Q: The target is a DUF1359 domain-containing protein.

Target sequence: MSQEITVDFSEQIAKTQTKIDRLQKLIHHVRNQNIVLDDFKNNHISKDTKFELNLGGILKCSVKINVGTLIPLLEQNIEDNTALINELAKELGIDIN

Starting minibinder: STIVINLGAPAGEPSLTEVMIAFFLMEIAVKSMKDEELKRKLQAVLEEWAPKIDNARNDREGSRVLRELVAEMDRVTAEHNAEQ

Computed backbone of the complex, before any changes:
């Protein structure tokens, strides 16, 4: 048995493990995104309520946006992440339904 | 009303929910950037840091992780600007 076979096999295992780790992390992230979305839609937060984020460093970024505008943006982000979850699961042969 | 999240201020610690909202606002801000190379670099930072935000156990840990994320975004931006 040659070293080339061992090297290739180890590299394929590492790539598969990386995809599994990414999938698990993304599933957890989407779960948390849905918690935030539920807060926005169902917990008596006014859609006129605004969030303001101020970054004070070299990356000077100020975001001020109300809940009514955030909801569709969060829904789109969740949809994009869910599509990626499904793609990764398909590549791995995992059923996550 | 307005809920303000100031990452450079010493005032009280954000709740874990506020930390998650701040992370989402950062994702929105980066996605809207016109500099495609910086955007790509900062999106990679956000992807790397998302699990640290998601796994934060309490408000103190969430606040610390968020400040570390902002510092890393600043470092990447400064490095990018020096390359231009």
């Amino acid at each position: 048995m040659s070293q080339e076979i061992t090297v290739d096999f180890s590299e394929q295992i590492a790539k598969t493990q990386t995809k599994i780790d990414r999938l698990q992390k993304l599933i957890h992230h989407v779960r948390n995104q849905n918690i935030v979305l539920d807060d926005f839609k169902n917990n008596h937060i006014s859609k006129d309520t605004k969030f303001e984020l101020n970054l004070g460093g070299i990356l000077k970024c100020s975001v001020k946006i109300n809940v009514g505008t955030l909801i569709p943006l969060l829904e789109q982000n969740i949809e994009d992440n869910t599509a990626l979850i499904n793609e990764l699961a398909k590549e791995l042969g995992i059923d996550i339904n | 009303s307005t809920i303000v999240i100031n990452l450079g201020a010493p005032a009280g610690e954000p709740s874990l929910t506020e930390v998650m909202i701040a992370f989402f606002l950062m994702e929105i801000a980066v996605k809207s950037m016109k500099d495609e190379e910086l955007k790509r670099k900062l999106q990679a930072v956000l992807e790397e840091w998302a699990p640290k935000i998601d796994n934060a156990r309490n408000d103190r840990e969430g606040s610390r992780v968020l400040r570390e994320l902002v510092a890393e975004m600043d470092r990447v931006t400064a490095e990018h600007n020096a390359e231009q």

All structures and binding effects here are computed predictions, not measurements.

The first trial is E27->R/D74->G. The binder's E27, in helix 1, hydrogen-bonds to target N77, while its D74, in helix 3, engages the target's G57, I58 and L59 loop. What happens?

A: The variant ranks far worse and cannot be placed reliably on the target. Losing D74's hydrogen bonds to the loop backbone may matter, but neither swap is tested alone.

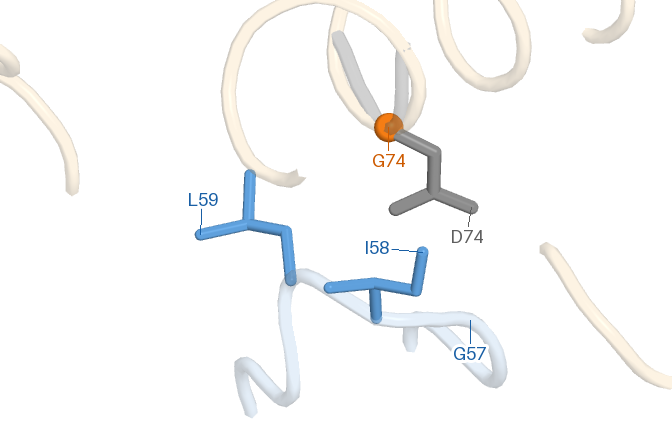
D74->G, overlaid on the earlier pose near target G57, I58 and L59, with the old side chain gray, the new residue orange and the target blue. The close-ups each come from a single predicted structure, whose polar contacts are dashed; a bond that most other predictions lack is treated as absent in the text.

Q: What about D54->Y/N55->T in helix 2? D54 hydrogen-bonds to target H29 and N32, and N55 to target H28.

A: It scores far below the start. Tyrosine bonds to H28 and H29 but loses N32, and threonine only grazes H28, suggesting a poorer fit to this polar patch.

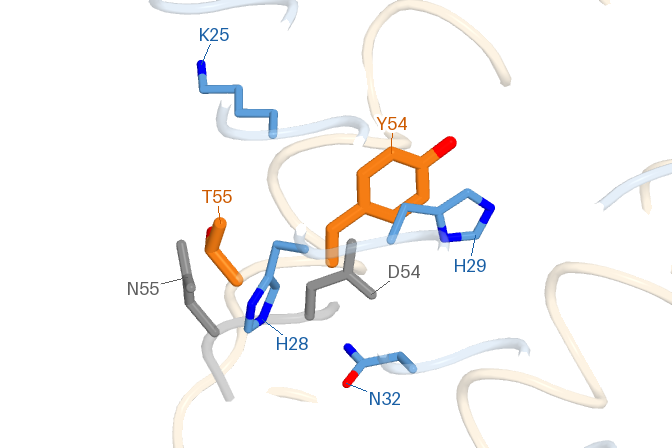
D54->Y/N55->T beside target K25, H28, H29 and N32.

Q: And V4->R? This valine, on the binder's strand, just brushes target E52 and N54.

A: It ranks better and becomes the incumbent. Arginine forms a salt bridge with E52, which may help, though contacts also shift elsewhere.

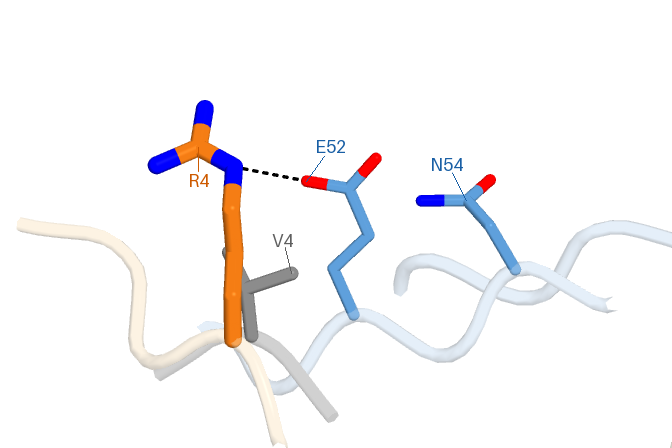
V4->R with target E52 and N54.

Q: Next is L25->K/I28->M/D74->T. In helix 1, L25 rests against target F51, L53 and L70, and I28 skims target L70 and L73. D74 holds the target loop.

A: This is predicted to destabilize the complex greatly, and no dependable pose emerges. Burying lysine's charge among hydrophobic residues is one plausible cause, and disturbing the loop bonds is another.

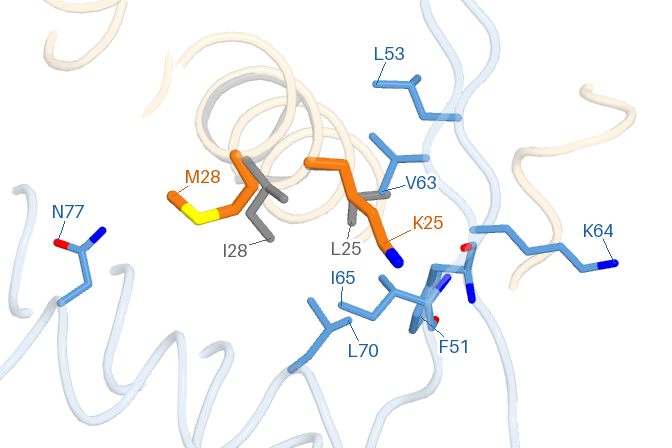
L25->K/I28->M, overlaid on the earlier pose near target F51, L53, I65 and L70.

Q: How does R4->V/L7->A/E27->Q fare? R4 pairs with target E52, loop residue L7 touches target L53, and E27 now scarcely reaches target N77.

A: It scores above the incumbent, so all three swaps carry forward. V4 still touches E52, Q27 has no stable partner, and binder I5, N6 and A7 gain hydrogen bonds to target N54. Fuller strand pairing may outweigh the lost salt bridge.

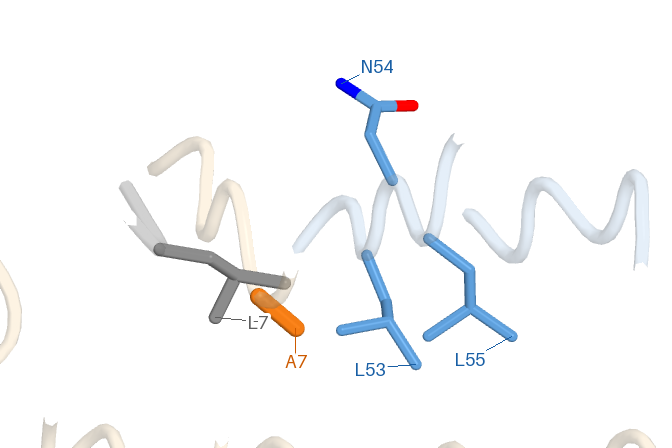
L7->A beside target L53, N54 and L55.

Q: What of L25->V/I28->V/M73->I? L25 meets target F51, L53 and L70, I28 meets target I65, and M73, in helix 3, meets target L59.

A: The result is far inferior by the score. Both valines find hydrophobic partners, but I73 hardly reaches L59, and binder D74 loses its bond there. Shorter, beta-branched side chains may suit these helices less well.

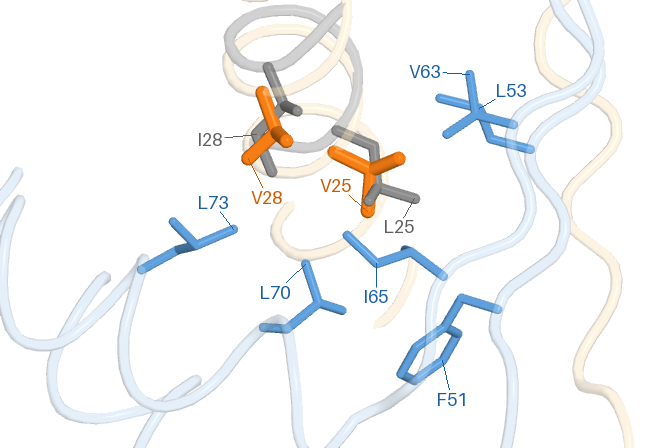
L25->V/I28->V among target F51, L53, V63, I65, L70 and L73.

Q: P10->G changes a binder loop residue with no lasting target contact. Does it matter?

A: The ranking is about level, and the incumbent stays. Glycine finds no consistent partner either, which probably explains why.

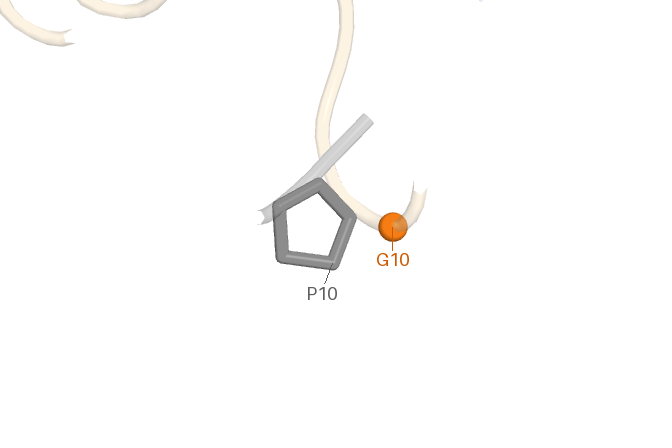
P10->G, with no target residue near enough to draw.

Q: And F24->I in helix 1? The ring lies against target L70, L73, L74 and N77.

A: That ranks worse. Isoleucine keeps L74 and picks up target V36, but apparently cannot span the target helix as the ring does.

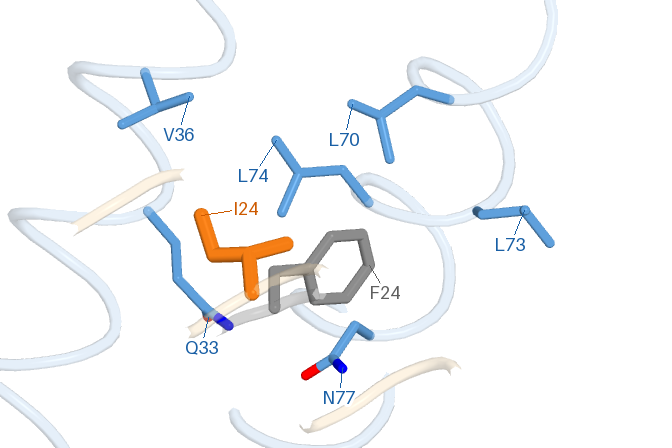
F24->I with target V36, L70, L73, L74 and N77.

Q: Consider V4->R/I5->L/I28->V. V4 touches target E52, I5 lies along the target strand from E52 to N54, and I28 touches target I65.

A: It roughly ties with the incumbent, which stays. The E52 salt bridge returns while the hydrogen bonds to N54 disappear, so gains and losses may cancel.

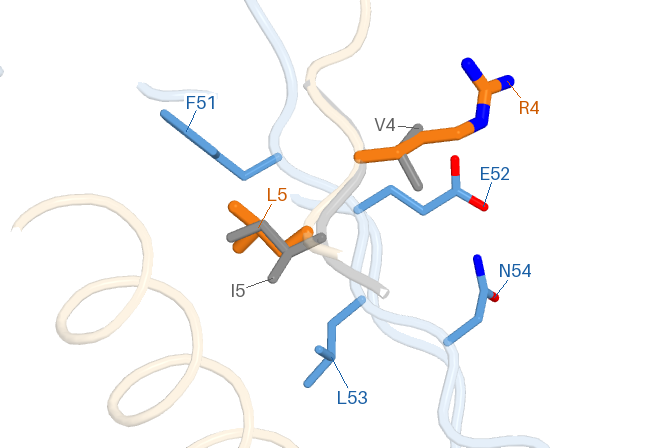
V4->R/I5->L along target F51, E52, L53 and N54.

Q: What does M73->Y do, where methionine leans on target L59?

A: The score changes little, and methionine is retained. Tyrosine merely brushes target L55, and binder D74 loses its loop hydrogen bonds. The contacts don't explain why this is tolerated.

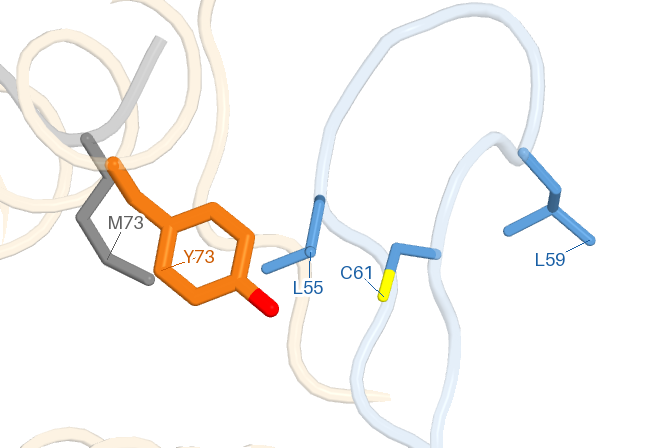
M73->Y near target L55, L59 and C61.

Q: And V4->P, at the strand position touching target E52?

A: It ranks about the same and is not kept. Proline lacks a backbone NH, and binder I5 and N6 lose their bonds to target N54. New packing by binder T2 and I5 may compensate.

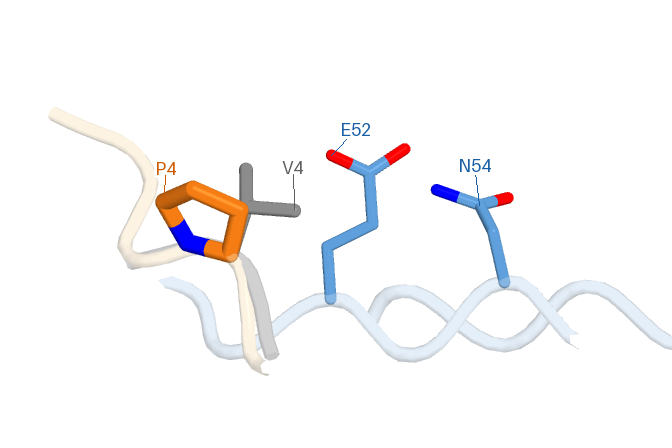
V4->P beside target E52 and N54.

Q: How about S1->N/N6->D? S1 pairs with target K50 through the backbone, and N6 hydrogen-bonds to target N54.

A: The two designs score alike, leaving the incumbent in place. Both interactions survive, presumably because one needs no side chain and aspartate resembles asparagine in shape.

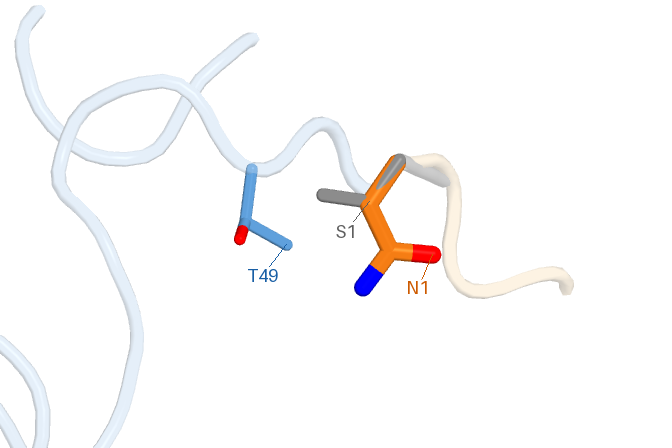
S1->N near target T49.

Q: What follows from F24->L, replacing the ring that covers target L70, L73, L74 and N77?

A: A large destabilization of the complex is predicted. Leucine holds only L74. Together with isoleucine's result, this suggests that the site needs a broad side chain as well as a hydrophobic one.

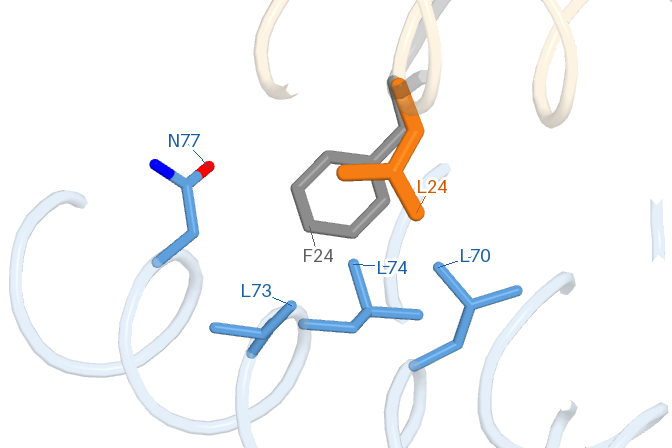
F24->L facing target L70, L73, L74 and N77.

Q: Take S1->Q/A7->W/D54->N. S1 and A7 make backbone bonds to target K50 and N54, and binder D54 bonds to target H28, H29 and N32.

A: It ranks far worse. Q1 and W7 keep those backbone bonds, but the new asparagine loses H29, and binder N55 lets go of H28. The missing carboxylate is a reasonable suspect, though the bulky tryptophan could contribute.

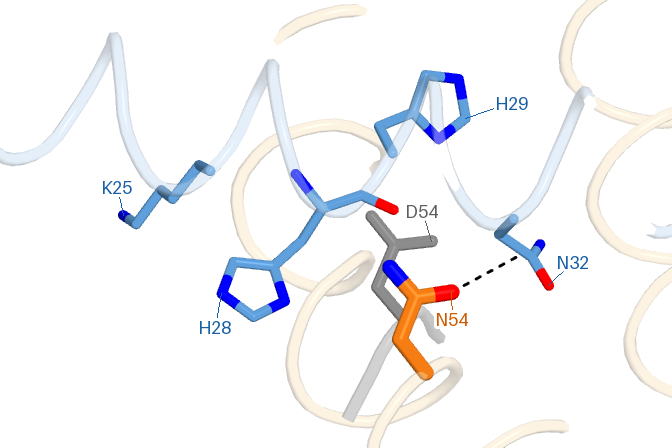
D54->N with target K25, H28, H29 and N32.

Q: And T17->I/A50->M? T17, in helix 1, lightly touches target V36 and D39, as A50, in helix 2, does target H29.

A: This pair is superior by the score and joins the incumbent. I17 settles against target I35, V36 and D39, and M50 against target K25 and H29. The larger side chains probably fill spare room, though their contributions cannot be separated.

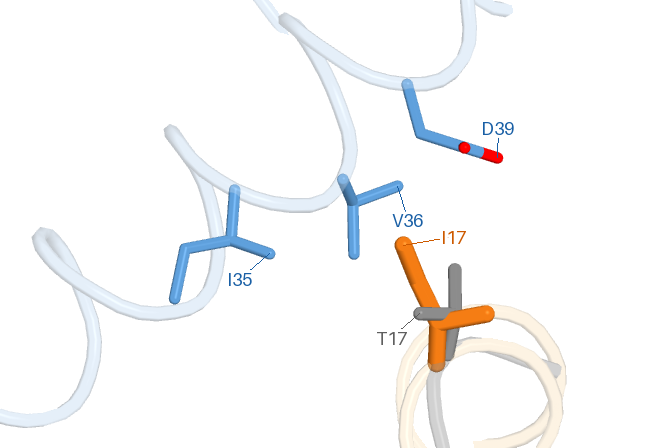
T17->I beside target I35, V36 and D39.

Q: What about F23->N/D54->S/N55->H? F23, in helix 1, sits against target H29, D54 bonds to target H28, H29 and N32, and N55 bonds to H28.

A: It scores far below the incumbent. Serine still bonds to H28 and N32, but N23 has no persistent contact and H55 only skims H28. None of the three holds H29, which may account for the drop.

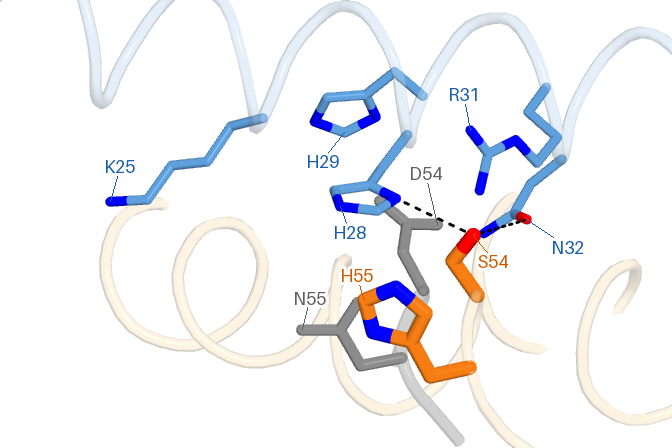
D54->S/N55->H near target H28, H29, R31 and N32.

Q: Which design ranks best overall?

A: The one carrying L7->A/T17->I/E27->Q/A50->M. It ranks far better than the start, and its interface is predicted with confidence.

Its sequence: STIVINAGAPAGEPSLIEVMIAFFLMQIAVKSMKDEELKRKLQAVLEEWMPKIDNARNDREGSRVLRELVAEMDRVTAEHNAEQ

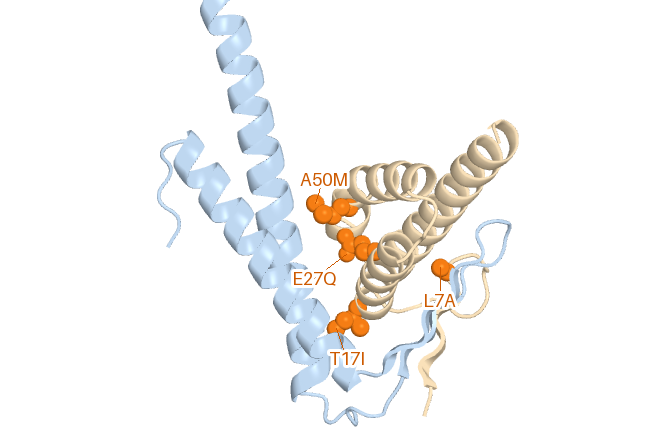
The whole final complex, with the target pale blue, the binder pale orange and side chains that differ from the start as orange spheres.

Q: What does this target want from a binder?

A: The predictions favor a binder strand whose backbone, at I3, I5 and neighbors, pairs with target K50, E52 and N54. Side chains there have some freedom, as does loop position 10.

On helix 1 they favor a hydrophobic face built from I17, M20, I21, F24, L25 and I28. Phenylalanine at 24 has the clearest support, since both single swaps rank worse. On helix 2 they favor short polar D54 and N55 against target H28, H29 and N32, with binder F23 and M50 packing alongside. Helix 3 covers the target loop around L59 with M73 and D74, although tyrosine is tolerated at 73.

They disfavor isoleucine or leucine at 24. Less certainly, because those swaps come in groups, they also disfavor a charged or smaller residue at 25 and replacing D54, N55 or D74.